Side-chain swaps in a nanobody against a clostridial thioredoxin

The site studied here, on a thioredoxin from Clostridium, consists largely of loops and mixes aromatic rings and prolines with acidic side chains. A binder has to cover its nonpolar surface without leaving buried polar groups unpaired. All structures and outcomes below were computed, so they are forecasts of binding and not measurements.

Target sequence: MIHLEEKDFDNEVRNYDGVVLIDFWATWCAPCKMIAPIVEALSKEITEVKFAKVDVDKNPAIANEFKIASIPTLKIFKAGEVVDTLVGFRPKEEIEALIRKHL

Starting nanobody: QVQLVESGGGLVQAGGSLRLSCTASGYTFSIEPMAWYRQAPGKERELVAAITRGMDTKYADSVKGRFTISRDNTKNTVSLQMDSLKPEDTAVYYCNAAVLDDPYFAMILFWGQGTQVTVSS

Here is the predicted structure of the unmutated complex.
Amino acid sequence: MIHLEEKDFDNEVRNYDGVVLIDFWATWCAPCKMIAPIVEALSKEITEVKFAKVDVDKNPAIANEFKIASIPTLKIFKAGEVVDTLVGFRPKEEIEALIRKHL
Amino acid sequence: QVQLVESGGGLVQAGGSLRLSCTASGYTFSIEPMAWYRQAPGKERELVAAITRGMDTKYADSVKGRFTISRDNTKNTVSLQMDSLKPEDTAVYYCNAAVLDDPYFAMILFWGQGTQVTVSS
């Protein structure tokens, strides 16, 4: 699990040819804390995907660029482009199915 | 729908004080947290201070000891007392609040329109 900052975002996401799942979250966000262990478990099960987190309080420029209006938000990137978005708490099976759709 | 109304900005000399206020209206049952952000010309928006409904606080390092965030849960008002102001504190200050969204179980972010604070040397 990679904790992204603005300095890392280009190399880890924009210039990365593979699939990235980004979890947009904040420390005060209770539903973000509920989804976190699900995403962590998936990160150990789906090794062909890069899993990352962006704290929207520490990275407002990234949050603004991707128009994060609610959290948690999961965004799936492929070859540097957003290919899917999930908003809010979702069960593991729904998140996994969405990820595998882009593999 | 939540609406945020800010007040209290203005022009002040270095070393002076201002108090910002922001009141949330509309659907306010689940507001958590409330916060102040600021954006100076040519810079990115940054967190200044945040406060939970339970009164836990967080401050940016640059304002610790000078700014105090407080909250009135009965009025859904957040205030920022700004003391020992410096020219570097000049910015537009934005009120921010998060509200639990049903049915997606997400926190929706709401922003005020901003209030200008100008600190002259």

Residues are numbered sequentially along each chain, with no antibody numbering scheme. Each candidate was compared with the parent sequence, the best design up to that point. The starting nanobody had no reliably modelled binding position.

The first candidate carried F105→W in the binder's CDR3, where the phenylalanine had no assignable contacts. The prediction was essentially unchanged, and the parent was kept. The tryptophan lay against target P31 and M34, with no evident benefit.

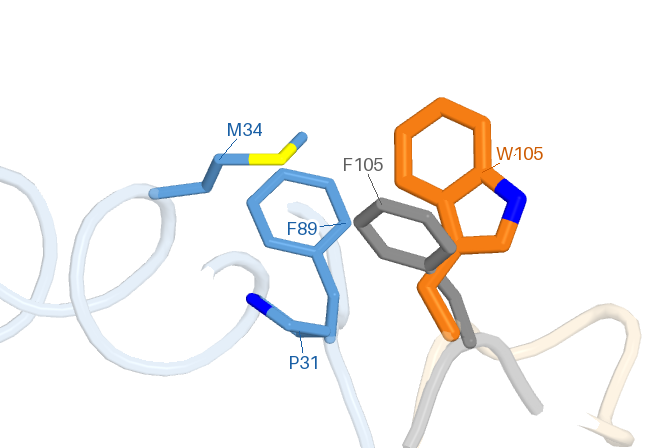
F105→W beside target P31, M34 and F89, with the old side chain in gray, the new one in orange and target residues in blue. The close-ups each come from a single predicted structure, whose polar contacts are dashed; only those that persist from model to model count as bonds in the text.

The swap Y104→I replaced the neighboring tyrosine, whose contacts were likewise undefined. It came out ahead in the prediction and became the parent sequence. I104 formed a backbone-to-backbone hydrogen bond with target F89. That bond needs no particular side chain, so removing the bulky ring may have let the loop settle.

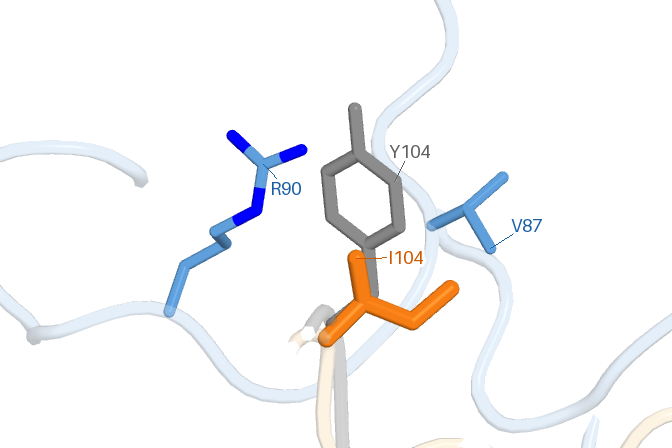
Y104→I with target V87 and R90.

F105→D removed a ring that now rested on target P31, M34 and F89, at a position whose backbone also bonded to F89. The model saw little difference, and the swap was not kept. Aspartate preserved the bond and the packing on F89, while binder L100 settled against P31, perhaps compensating for the ring.

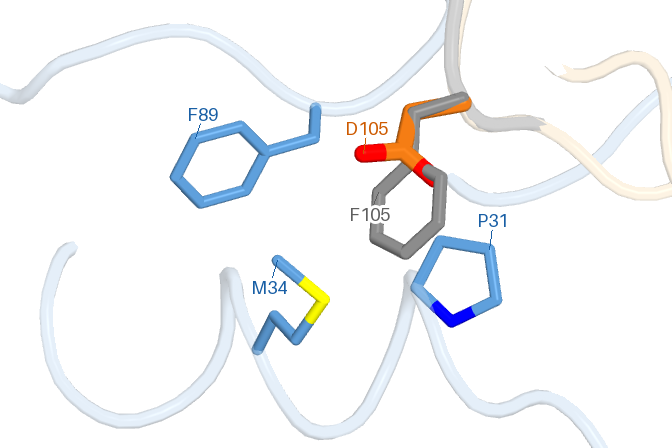
F105→D with target P31, M34 and F89.

The next candidate combined A106→Y and L109→F in CDR3. A106 had grazed target P31, S70, I71, P72, V87 and G88, while L109 had packed against W28 and A69 and bonded to the A69 backbone. The result was a large predicted loss. No dependable pose remained. A tyrosine could have crowded the enclosed space around 106, but the pair did not separate the two effects.

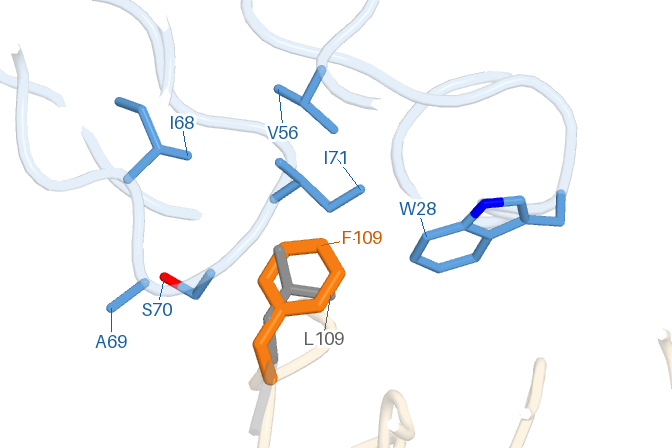
L109→F with target W28, V56, I68, A69, S70 and I71.

L100→I altered a CDR3 leucine that only brushed target P31. This candidate was less likely to bind, by the model, and was dropped. It could not be placed with confidence, an effect that so light a contact did not explain.

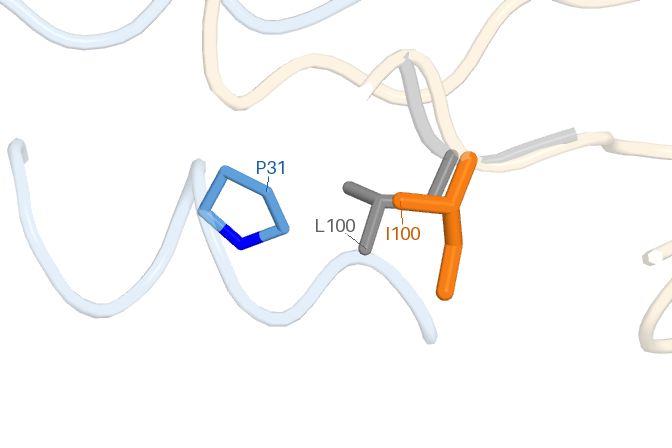
L100→I with target P31.

L109→D put an acid in place of the leucine lying on target W28 and A69. The prediction fell far behind the parent's. Again no reliable complex emerged, plausibly because a short, charged side chain could not cover this nonpolar patch.

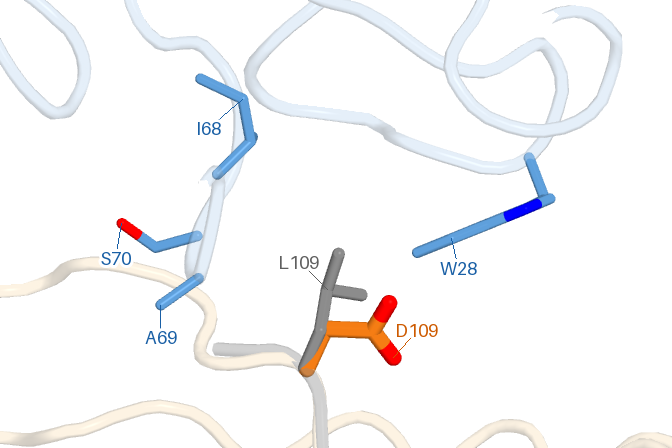
L109→D laid onto the parent's pose, with target W28, I68, A69 and S70.

In CDR1, P33→K replaced a proline that rested on target W28. A large predicted gain made this the parent sequence. Lysine kept the W28 contact and added a salt bridge to target D57, the likely source of the improvement. Binder Y37 also gained packing on target P60, while L109 lost its contact with W28.

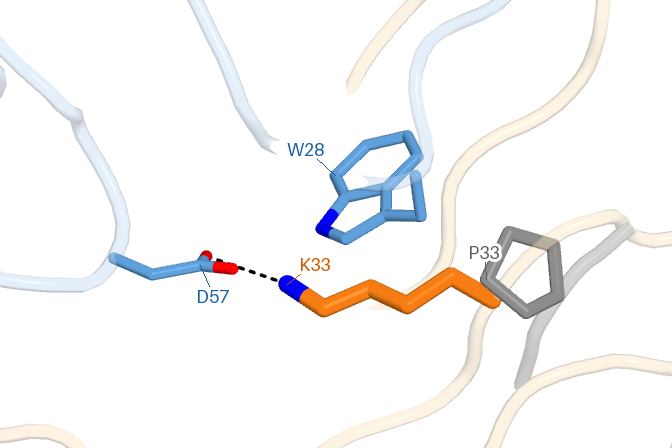
P33→K with target W28 and D57.

L109→F was then tried alone, with the leucine packing on target A69 and bonding to its backbone. The two came out about level in the prediction, so leucine stayed. Phenylalanine kept the bond and touched W28, A69, S70 and I71, but binder Y37 lost a hydrogen bond to D57. Tolerance of this ring pointed to A106→Y as the cause of the earlier paired loss, although the parent had changed since.

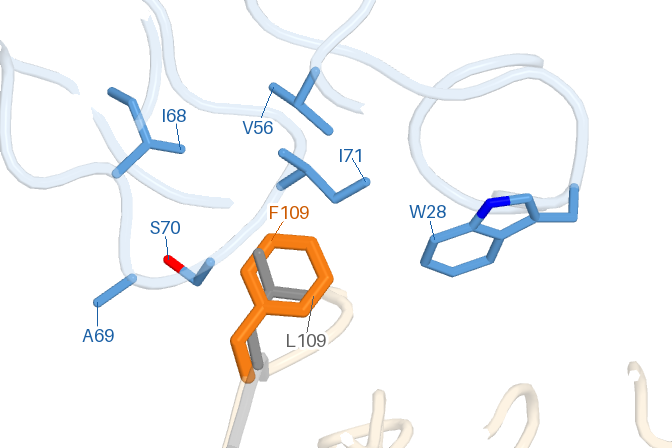
L109→F with target W28, V56, I68, A69, S70 and I71.

I104→S shortened the residue whose backbone bonded to target F89. The swap was expected neither to help nor to hurt, and was not adopted. Serine only skimmed G88 and F89, suggesting that the earlier gain owed more to removing tyrosine than to adding isoleucine.

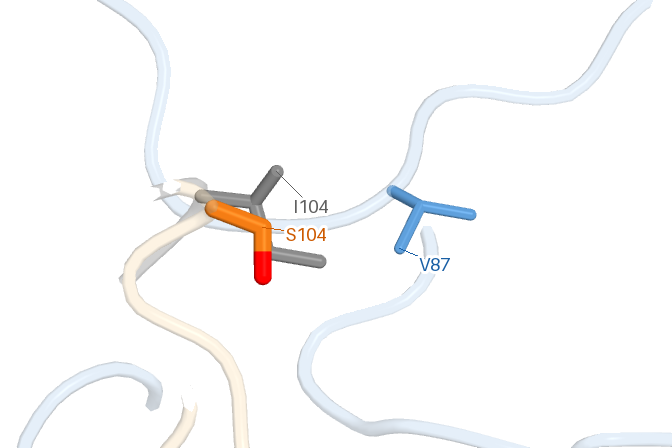
I104→S with target V87.

Another candidate paired K33→N with M107→F. The lysine had contacted target W28 and D57, and the CDR3 methionine had lain on W28, C29 and P31, with a backbone bond to I71. The pair was more likely to bind, by the model, and was carried forward. F107 kept the methionine's contacts. N33 stayed on W28 without the salt bridge, and K58 in the binder's CDR2 now paired with D57. Either a better-fitting ring or the new charge partner could have contributed.

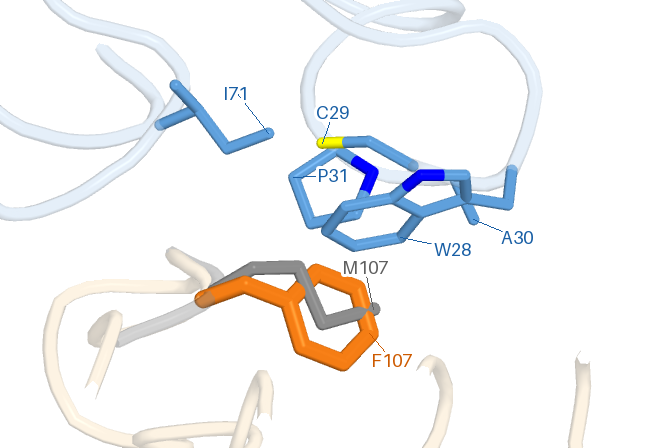
M107→F with target W28, C29, A30, P31 and I71.

L100→Q made a polar residue of the leucine at the edge of target P31. It was expected to hurt, and the parent stood. Glutamine made no lasting target contact, though binder L109 regained W28. With isoleucine also disfavored, leucine may have helped to shape the loop, but the contacts left this unresolved.

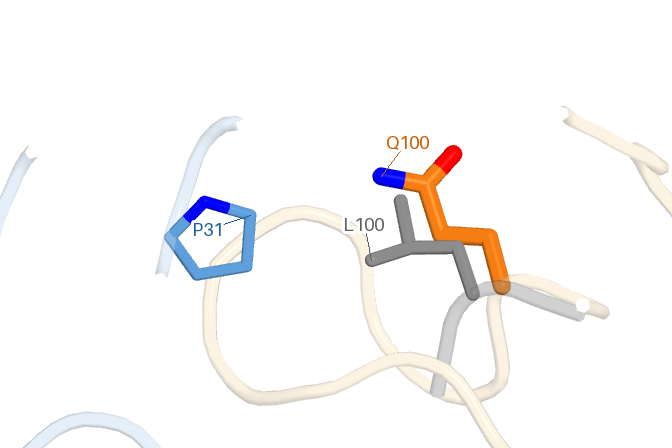
L100→Q with target P31.

N33→F and F107→Y together changed two residues that lay on target W28, with F107 also touching C29 and P31 and bonding to I71. The model placed this candidate far behind, and it was discarded. Both new residues kept those contacts, but binder K58 lost its salt bridge to D57, and binder E44 came close to the like-charged target E6. These poorer charge pairings may explain the loss, which could not be assigned to either swap.

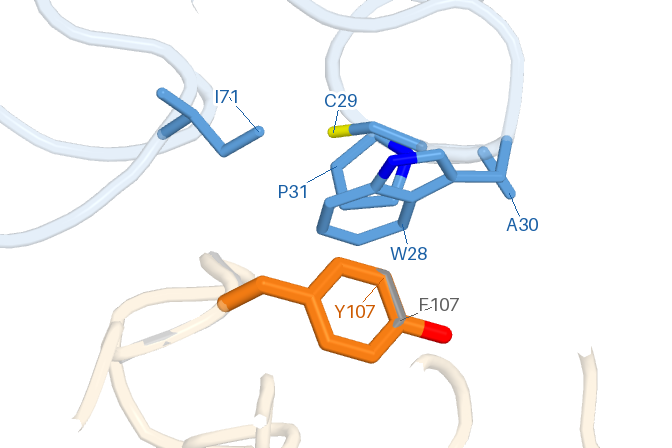
F107→Y with target W28, C29, A30, P31 and I71.

A98→G and A106→G each removed a methyl group from CDR3. A98 had packed against target W28, and A106 had lightly touched P31, I71, P72 and G88. Together they gave a predicted gain and formed the new parent sequence. The glycines made only faint contacts, but binder I104 now packed on V87, and L109 on W28 and I71. Extra room or flexibility probably let the loop seat more closely, though neither glycine was tested alone.

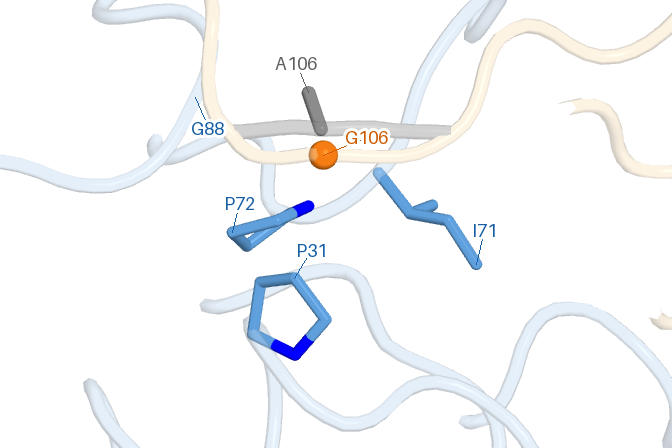
A106→G with target P31, I71, P72 and G88.

N33→K returned lysine to the position where asparagine rested on target W28. It came out behind in the prediction, so asparagine remained. K33 again bridged to D57, binder Y37 bonded to the D57 backbone, and F105 gained V87 and G88. However, binder K58 lost its bonds to T27 and D57, and I104 left V87. Lysine at 33 apparently helped when D57 lacked a charged partner, but here displaced a better arrangement.

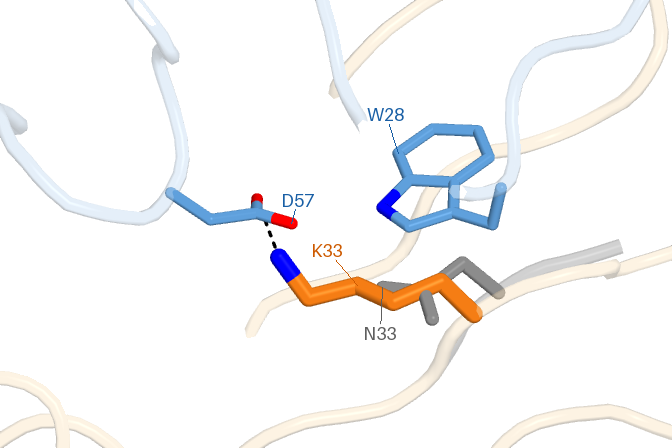
N33→K with target W28 and D57.

F105→G removed the whole side chain from its place on target P31, M34 and F89. Predicted binding hardly moved, and the parent was retained. Only the backbone bond to F89 survived, which suggested that the ring contributed little.

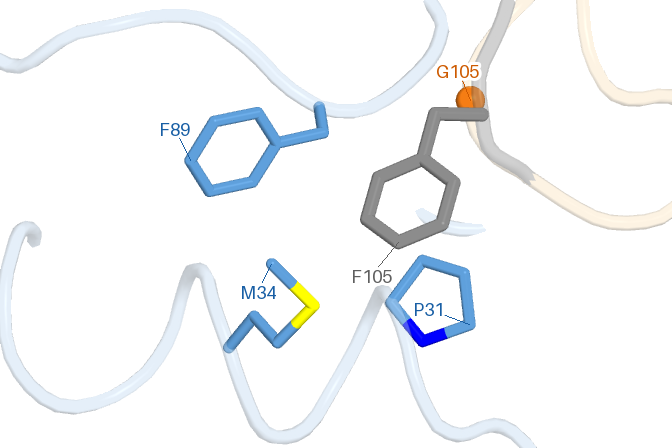
F105→G with target P31, M34 and F89.

L109→V shortened the leucine that now covered target W28, A69 and I71 and bonded to the A69 backbone. The swap was expected to hurt severely and was rejected. The model found no trustworthy pose. Since phenylalanine was tolerated and aspartate was not, the position seemed to need nonpolar reach that valine lacked.

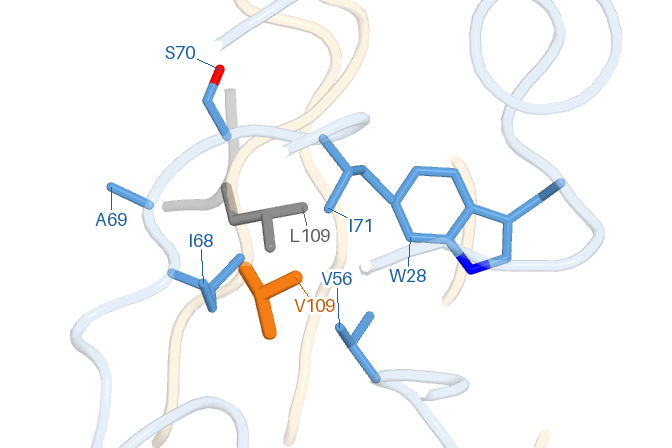
L109→V with target W28, V56, I68, A69, S70 and I71.

The best design carried P33→N, A98→G, Y104→I, A106→G and M107→F. It had a confidently modelled interface and was far more likely to bind, by the model, than the starting nanobody.

Final nanobody: QVQLVESGGGLVQAGGSLRLSCTASGYTFSIENMAWYRQAPGKERELVAAITRGMDTKYADSVKGRFTISRDNTKNTVSLQMDSLKPEDTAVYYCNAGVLDDPIFGFILFWGQGTQVTVSS

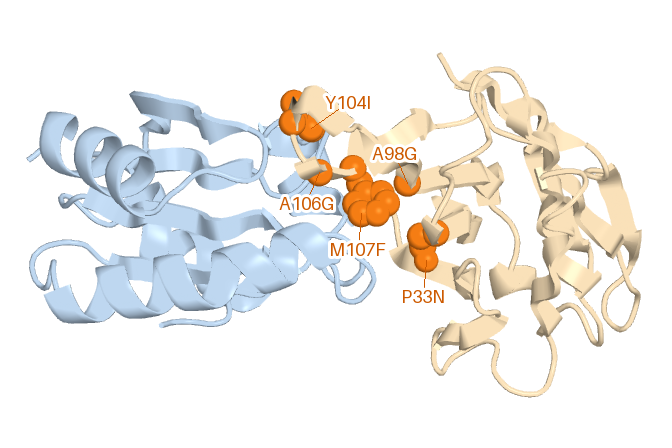
The final complex, with the target in pale blue, the binder in pale orange and side chains that differ from the start as orange spheres.

For this target, the predictions favor a CDR3 whose backbone bonds to A69, I71 and F89, with sizeable nonpolar side chains at binder 107 and 109. Phenylalanine at 107 covers target W28, C29 and P31, and leucine or phenylalanine at 109 covers W28, A69 and I71. They also favor glycines at 98 and 106, taken together, and leucine at 100. Target D57 is best served by a single lysine partner, here binder K58, supported by Y37 and with asparagine at 33 resting on W28. Position 105 tolerates widely different side chains, and 104 accepts isoleucine or serine. The predictions argue against short or acidic residues at 109, tyrosine at 104, isoleucine or glutamine at 100, and a second lysine competing for D57. On the less direct evidence of paired swaps, they also disfavor bulk at 106 and the combination of F33 with Y107.